Biochemist: The target is UDP-N-acetylbacillosamine N-acetyltransferase from Bacillota: MNEKKLLLYGNGDFAHLMKWYIENDLKREIAAVTVESKFIKSKDFEGLEVIPFENFREGHYLSKDYEILICIGYNQMNEVRQSIFWQCKKLGFEIAQYIHSSANIASNVQMGEGNIILEDSLIQPFVSLGFGNLIWYKTAIAHDCLIGSFNTLTGMSSISGFVQIGNNCFIGNNATIKDKISIADYTLIGAGAYISKSTQPHSVYVPQRSVKLFKDSMDIEL

The starting nanobody is: QVQLVESGGGLVQAGGSLRLSCAASGFTIRNKEMHWYRQAPGKEREWVAAIAGAFDYTHYADSVKGRFTISRDNAKNTVYLQMNSLKPEDTAVYYCNVVLLGSNKRLERYWGQGTQVTVSA

Predicted complex (target, then binder):
Amino acid sequence: MNEKKLLLYGNGDFAHLMKWYIENDLKREIAAVTVESKFIKSKDFEGLEVIPFENFREGHYLSKDYEILICIGYNQMNEVRQSIFWQCKKLGFEIAQYIHSSANIASNVQMGEGNIILEDSLIQPFVSLGFGNLIWYKTAIAHDCLIGSFNTLTGMSSISGFVQIGNNCFIGNNATIKDKISIADYTLIGAGAYISKSTQPHSVYVPQRSVKLFKDSMDIEL
Amino acid sequence: QVQLVESGGGLVQAGGSLRLSCAASGFTIRNKEMHWYRQAPGKEREWVAAIAGAFDYTHYADSVKGRFTISRDNAKNTVYLQMNSLKPEDTAVYYCNVVLLGSNKRLERYWGQGTQVTVSA
Repeated sequence: MNEKKLLLYGNGDFAHLMKWYIENDLKREIAAVTVESKFIKSKDFEGLEVIPFENFREGHYLSKDYEILICIGYNQMNEVRQSIFWQCKKLGFEIAQYIHSSANIASNVQMGEGNIILEDSLIQPFVSLGFGNLIWYKTAIAHDCLIGSFNTLTGMSSISGFVQIGNNCFIGNNATIKDKISIADYTLIGAGAYISKSTQPHSVYVPQRSVKLFKDSMDIEL
Repeated sequence: QVQLVESGGGLVQAGGSLRLSCAASGFTIRNKEMHWYRQAPGKEREWVAAIAGAFDYTHYADSVKGRFTISRDNAKNTVYLQMNSLKPEDTAVYYCNVVLLGSNKRLERYWGQGTQVTVSA
């Protein structure tokens, strides 16, 4: 039953991107955009009406007439997205999700509301996801992973089998997580990192930065 | 078929406690997103509590935080709402809800029939 109007929460770069996916991959109409009034610079967002989110709190619009896709990135270890998620639940919204048509998701995968899964992502059997996870393009989640809520797994990250990821984690682009370890809540993993041991809550892992050589590239034999 | 059957409602004095149960059939509740909602007479249905994921992430509406506890027993396929320090304002029909991922990659939402909770002054 597909009777509810689709509302996007957010008017930034991620909302710009998600508008394109919704219109071109799902081929679905977007009724409007909503954000808190303090973030509104224009009453128009790429041809869409912008409704102050306060109007739903004040009852000028009925939340039950919409499902809402939360197009908020990873600010404050995903806590901004998390806060909006629960505000939407308190207002009575059904919270939408988006799974790109190219994502390969096993039929026994479980997930809650508000997940966004972008193109070419692979999710193997026996995986579960909680609320409001953002899974970027070409992320691979191997079998039997247990993933909590409000995480961001960025492009080309690779999660090996039997991994547990808590809540409010950030996994950087092209990072790799060894099998059978736990990534504790609020773990930040920088792009390209390899994580081979379970993490402590609120920990930060980064790889070493590349070294710039004082050589002309024409002098290096490939 | 997916079914949710609530029980444990009743009449209780203010300050008392009740435990609601939601027995699920047609699916296993492990890791699923499940909620309690309530609807008082003449009011819109309001979200009360959520439980989801492998680690039983929980969240509560401000009006019940600290008084209500959502939990589940995966072996019994049952979700619970422990309600302590009940107030007359908690009087409502309480509904169990599950959110499932359908085969078409769309979310499907299922509801129980509800159980009446009445809190007398």

Structural biologist: All the structures and binding effects we discuss are computed predictions, not measurements.

Biochemist: Numbering each chain sequentially, what do the nanobody mutations N31D and L107N do?

Structural biologist: Asn31 in CDR1 rests against the target's Ser128, and Leu107 in CDR3 against its Gln97 and Glu113. The prediction is about level, so the starting sequence remains the working design. Asp31 hydrogen-bonds to Ser128, while Asn107 leaves Glu113 and bonds to the target's Gln97 and Ile95 backbone. These bonds may only repay the cost of shedding water.

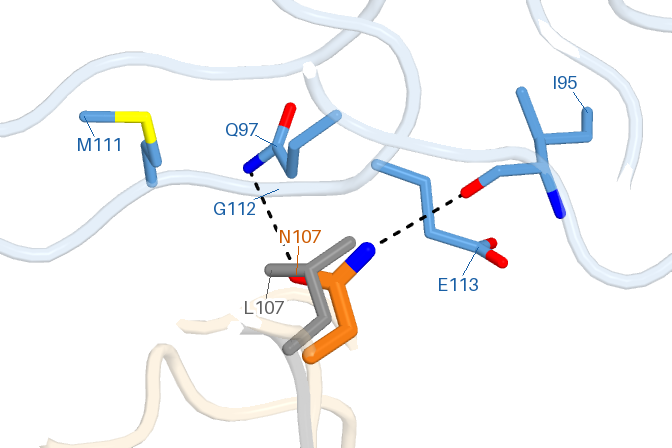
L107N beside target Ile95, Gln97 and Glu113, with the old side chain gray, the new one orange and target residues blue. Dashes in these pictures mark polar contacts in a single prediction; some don't hold up in repeat predictions, and the text doesn't count them.

Biochemist: What about A52V with F55M, in CDR2?

Structural biologist: Ala52 touches the target's Phe131, and Phe55 its Leu146 and Gln164. The calculation shows no real preference, and neither mutation is kept. Val52 adds target Gly130, but Met55 gives up Gln164 and the binder's His35 loses Phe131, so the changes may cancel.

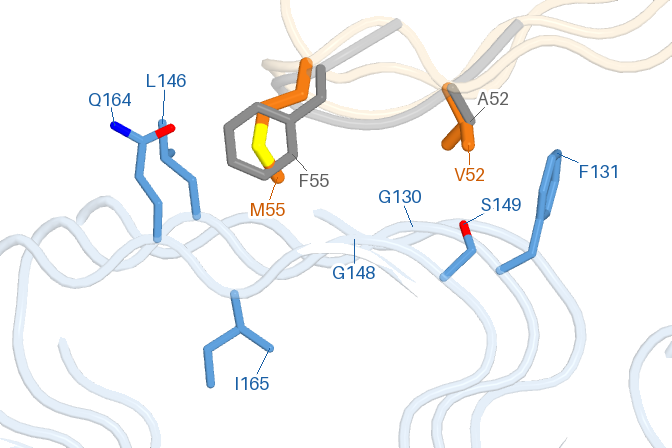
F55M and A52V near target Gly130, Phe131, Leu146 and Gln164.

Biochemist: And A54V with L101S?

Structural biologist: Ala54 in CDR2 meets target Leu146, and Leu101 in CDR3 lies against target Met111. The variant comes out behind in the prediction. Val54 keeps Leu146, while Ser101 hydrogen-bonds with the target's Val109, Gln110 and Met111. Those bonds may be a poor substitute for nonpolar contact, though valine could also be responsible.

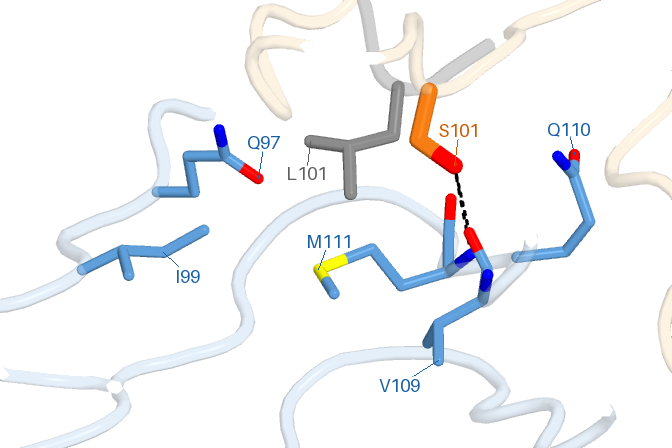
L101S beside target Val109, Gln110 and Met111.

Biochemist: How does F55Y with L101V fare?

Structural biologist: Phe55 starts against target Leu146 and Gln164, and Leu101 against Met111. This is a predicted loss. All those contacts survive, and Tyr55 adds a hydrogen bond to Gln164, so the contacts don't explain the result.

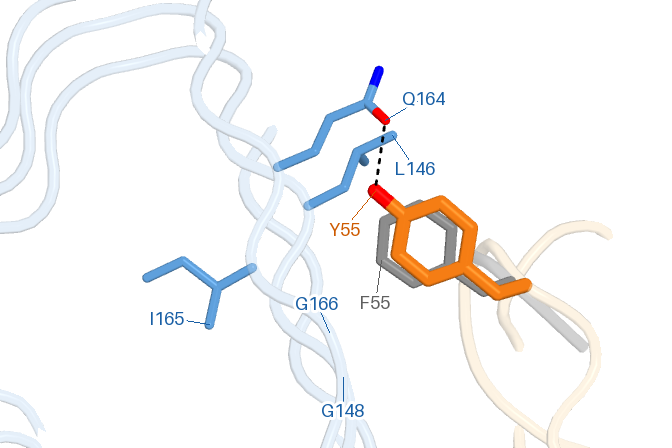
F55Y with target Leu146 and Gln164.

Biochemist: What does R109Y do alone?

Structural biologist: Arg109 in CDR3 forms salt bridges with the target's Glu94 and Glu113 and hydrogen-bonds to its Ile95 backbone. Predicted binding hardly moves, so arginine stays. Tyr109 lies against both glutamates and hydrogen-bonds to Glu113, apparently making up for the lost charge pairing.

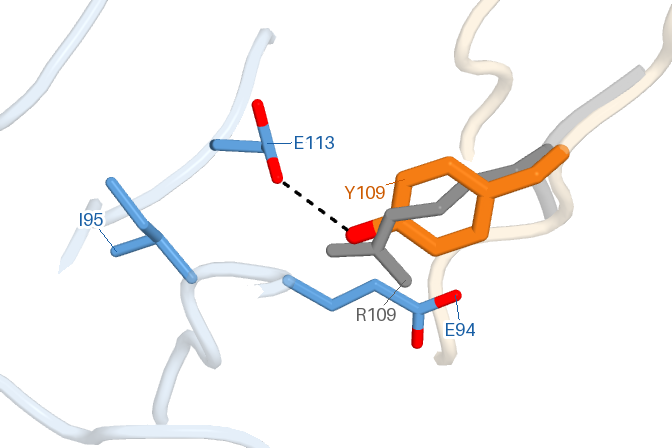
R109Y among target Glu94, Ile95 and Glu113.

Biochemist: And F55N alone?

Structural biologist: It removes the ring that covers target Leu146 and Gln164. The variant is roughly equal by the score and is not adopted. Asn55 merely grazes target Asn167, suggesting that the ring is dispensable in this design.

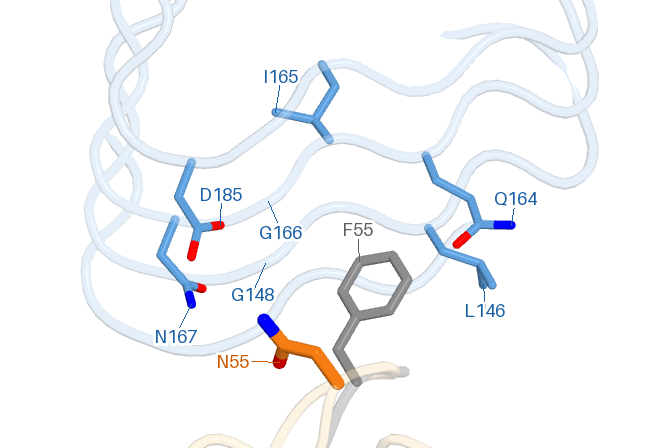
F55N near target Leu146, Gln164 and Asn167.

Biochemist: What happens with A54P?

Structural biologist: Ala54 contacts only Leu146 on the target. Proline is predicted to boost binding and enters the working design. It reaches target Ile147 as well, while the binder's Phe55 gains target Gly148 and its Asn31 hydrogen-bonds to Ser128. Proline restricts the backbone, so it may hold CDR2 in a shape that suits this surface.

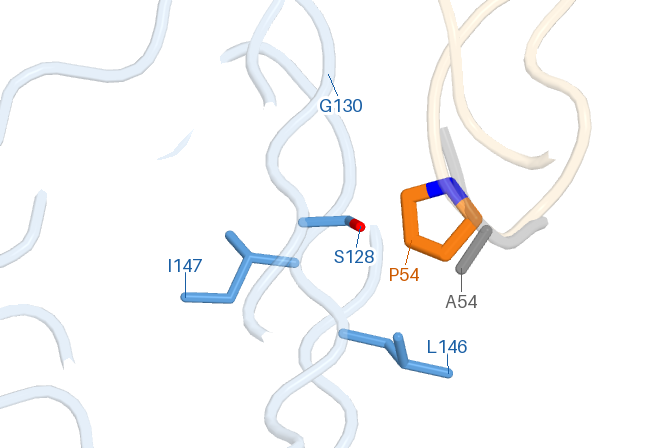
A54P beside target Ser128, Leu146 and Ile147.

Biochemist: On that background, what about K32Q with G53Q?

Structural biologist: Lys32 in CDR1 leans on target Gln110, and Gly53 in CDR2 just brushes target Gly130. The calculation strongly disfavors the pair. Gln32 retains Gln110 and Gln53 scarcely reaches target Gly148, but the binder's Phe55 loses Leu146 and Gly148, and its Asn31 loses the bond to Ser128. A side chain at 53 may distort the loop, although the two effects aren't separated.

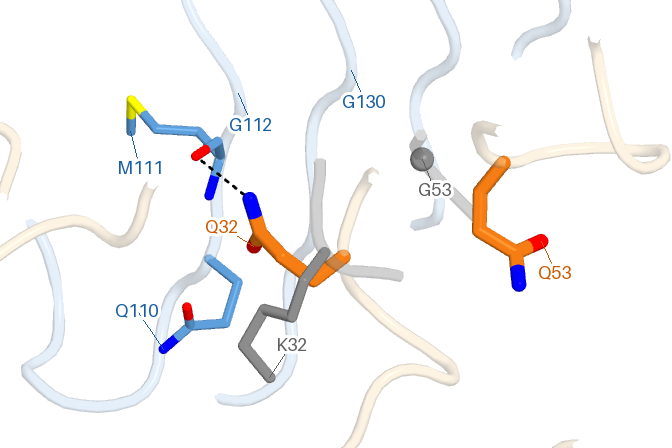
K32Q and G53Q near target Gln110 and Gly130.

Biochemist: What does the charge reversal E33R do?

Structural biologist: Glu33 in CDR1 fits against the target's Gly112, Glu113 and Phe131, hydrogen-bonding to the Glu113 backbone despite their like charges. The predicted loss is large. The complex has no reliable predicted arrangement, so I can't describe new contacts. Arginine may be too long, and its side chain cannot accept a backbone hydrogen bond as glutamate can.

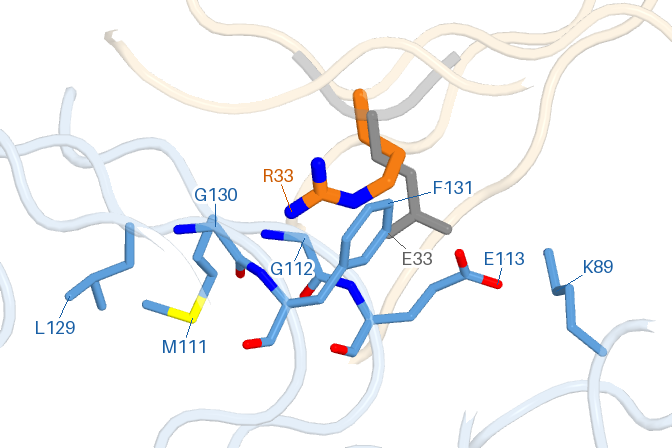
E33R with target Gly112, Glu113 and Phe131.

Biochemist: And G53Y with R109H?

Structural biologist: Gly53 skims target Gly130, while Arg109 pairs with target Glu94 and Glu113. This variant is far inferior by the score. Tyr53 finds target Leu146, but His109 hardly reaches Glu113, and both salt bridges vanish, as does one between binder Arg106 and target Glu3. Either replacing the flexible glycine or leaving the glutamates unpartnered could be costly.

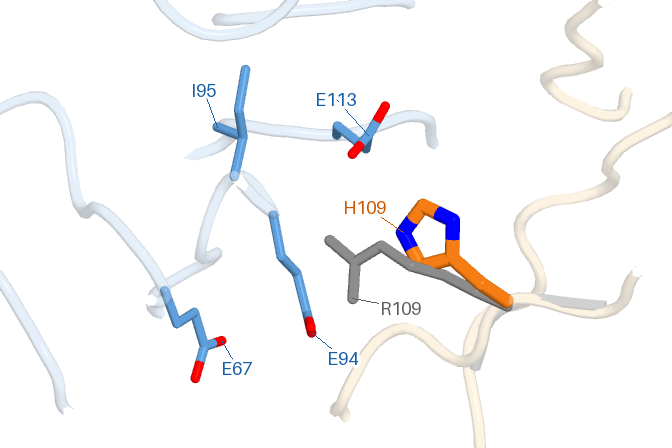
R109H near target Glu94, Ile95 and Glu113.

Biochemist: How about R106Y?

Structural biologist: Arg106 in CDR3 has that bridge to Glu3 but also sits near the target's Arg28. The prediction is essentially unchanged, and arginine stays. Tyr106 rests on target Met1 instead. Losing an attraction and a repulsion together may even out.

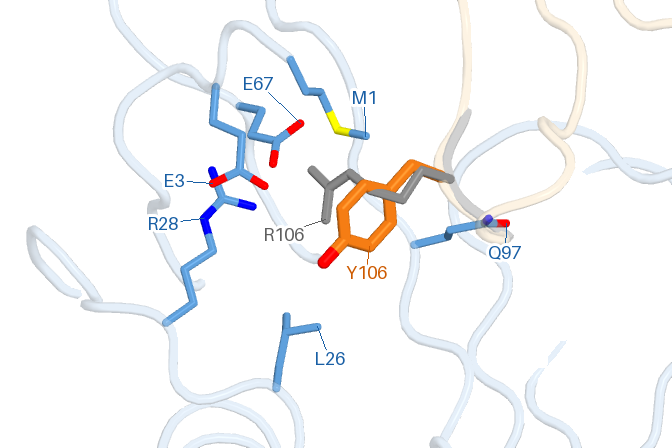
R106Y among target Met1, Glu3 and Arg28.

Biochemist: What do L100F and L101F do together?

Structural biologist: Leu100 has only a glancing contact with target Gln110. Leu101 bonds to that residue through its backbone and touches Met111. The calculation gives a near tie, so both leucines remain. Phe100 is still peripheral, while Phe101 keeps the old contacts and adds target Ile99, apparently too little to set the pair apart.

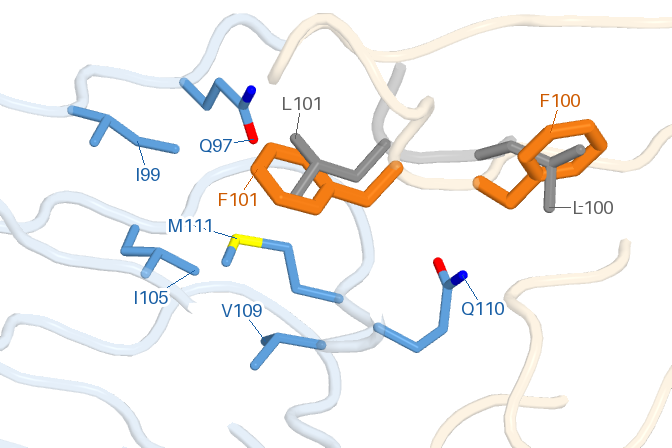
L101F and L100F near target Ile99, Gln110 and Met111.

Biochemist: And E33K?

Structural biologist: Again this replaces the glutamate that bonds to the target's Glu113 backbone and touches its Gly112 and Phe131. It is predicted to diminish binding sharply. Lys33 bonds instead to target Ser128 and the Leu129 backbone, while binder Asn31 loses its Ser128 bond and binder Arg109 its Glu113 bridge. With both positive replacements disfavored, glutamate's fit probably matters more than the nearby like charge.

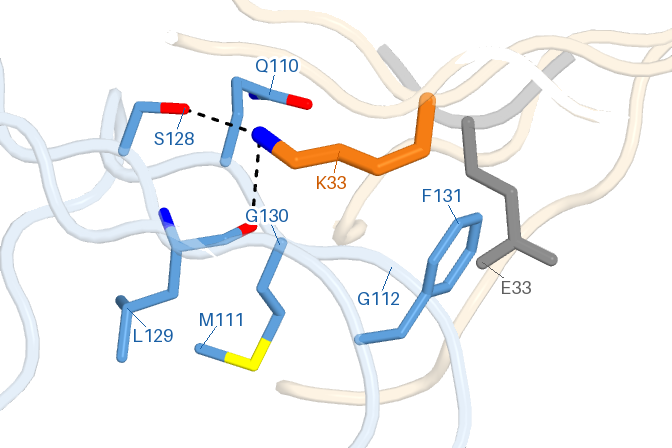
E33K beside target Ser128, Leu129 and Phe131.

Biochemist: What about L101Y with R109Y?

Structural biologist: Leu101 contacts target Gln110 and Met111, and Arg109 engages target Glu94, Ile95 and Glu113. The pair comes out ahead in the prediction, and both join the working design. Tyr101 gives up the Gln110 bond but spreads across target Gln97, Ile99 and Met111. Tyr109 meets both glutamates and hydrogen-bonds to Glu113. Since R109Y alone is neutral before Pro54 is added, the broader reach of Tyr101 is a plausible cause, though the mutations may depend on each other.

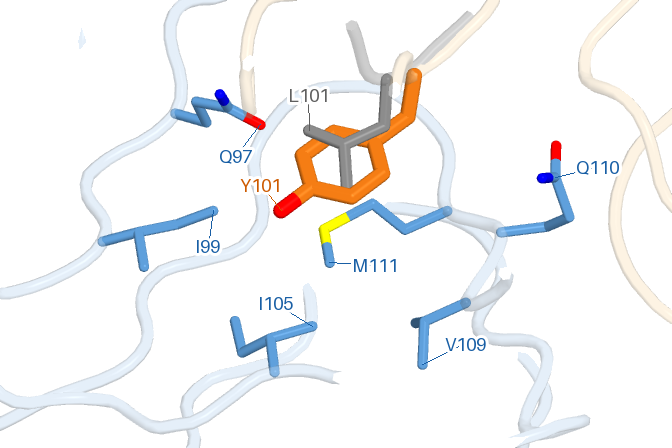
L101Y with target Gln97, Ile99 and Met111.

Biochemist: From there, what does N31F do?

Structural biologist: Asn31 touches and hydrogen-bonds to target Ser128. The variant is about even by the score and isn't kept. Phe31 lies against Ser128 and target Leu146, seemingly trading a hydrogen bond for nonpolar contact of similar worth.

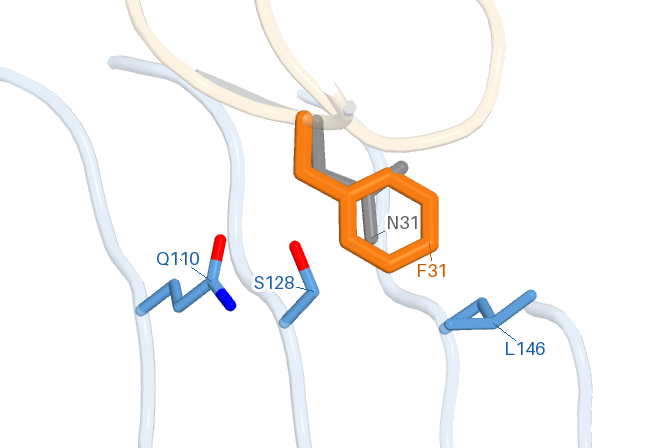
N31F near target Gln110, Ser128 and Leu146.

Biochemist: And K32L with F55N?

Structural biologist: Lys32 meets target Gln110, and Phe55 now spans target Leu146, Gly148, Gln164 and Gly166. The calculation disfavors this variant. Leu32 keeps Gln110, but Asn55 has just a hydrogen bond to Gln164. Binder Asn31 also loses its Ser128 bond, and binder Tyr101 its Gln97 contact. The earlier neutral F55N points toward K32L, unless the ring matters more with Pro54 beside it.

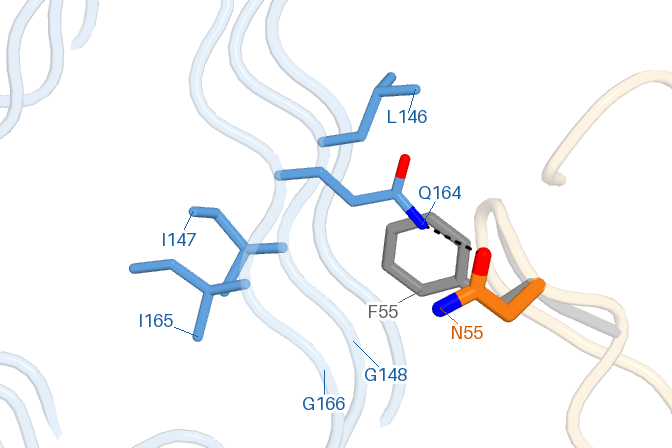
F55N among target Leu146, Gly148, Gln164 and Gly166.

Biochemist: How does N31F fare alongside S103P?

Structural biologist: Asn31 bonds to target Ser128, while Ser103 in CDR3 has no lasting contact with the target. There is no clear predicted gain or loss, and the working design stands. Phe31 again touches Ser128 and Leu146, and Pro103 finds no steady partner, which may be why it is tolerated.

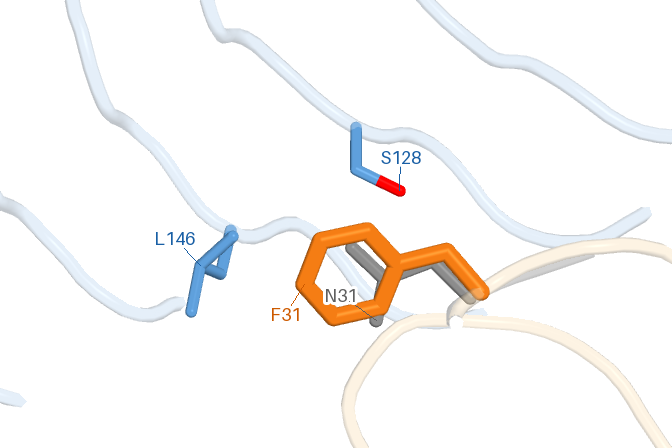
N31F beside target Ser128 and Leu146.

Biochemist: Which design is best overall?

Structural biologist: The one carrying A54P, L101Y and R109Y, which is superior to the start by the score and has a confidently predicted interface: QVQLVESGGGLVQAGGSLRLSCAASGFTIRNKEMHWYRQAPGKEREWVAAIAGPFDYTHYADSVKGRFTISRDNAKNTVYLQMNSLKPEDTAVYYCNVVLYGSNKRLEYYWGQGTQVTVSA

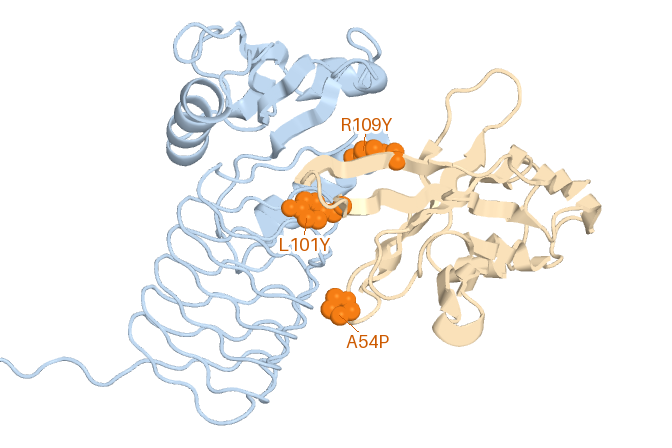
The whole final complex, with the target pale blue, the binder pale orange and the side chains changed by A54P, L101Y and R109Y as orange spheres.

Biochemist: So what does this target want from a binder?

Structural biologist: The predictions favor proline at binder position 54, against target Leu146 and Ile147, and tyrosines together at 101 and 109, one covering target Gln97, Ile99 and Met111 and the other meeting Glu94 and Glu113. They also favor keeping binder Glu33 bonded to the Glu113 backbone. The binder's Trp47, Tyr57 and His59 gather around target Trp86, with Tyr57 also reaching Phe131 and Phe150, though no variant tests that aromatic cluster.

The clearest thing to avoid is a positive side chain at binder position 33. Replacing Gly53 or Lys32, shrinking residue 101 and putting histidine at 109 are also disfavored, but that evidence comes only from paired mutations. Positions 31, 103 and 106 appear more tolerant, and extra hydrogen bonds do not reliably improve predicted binding.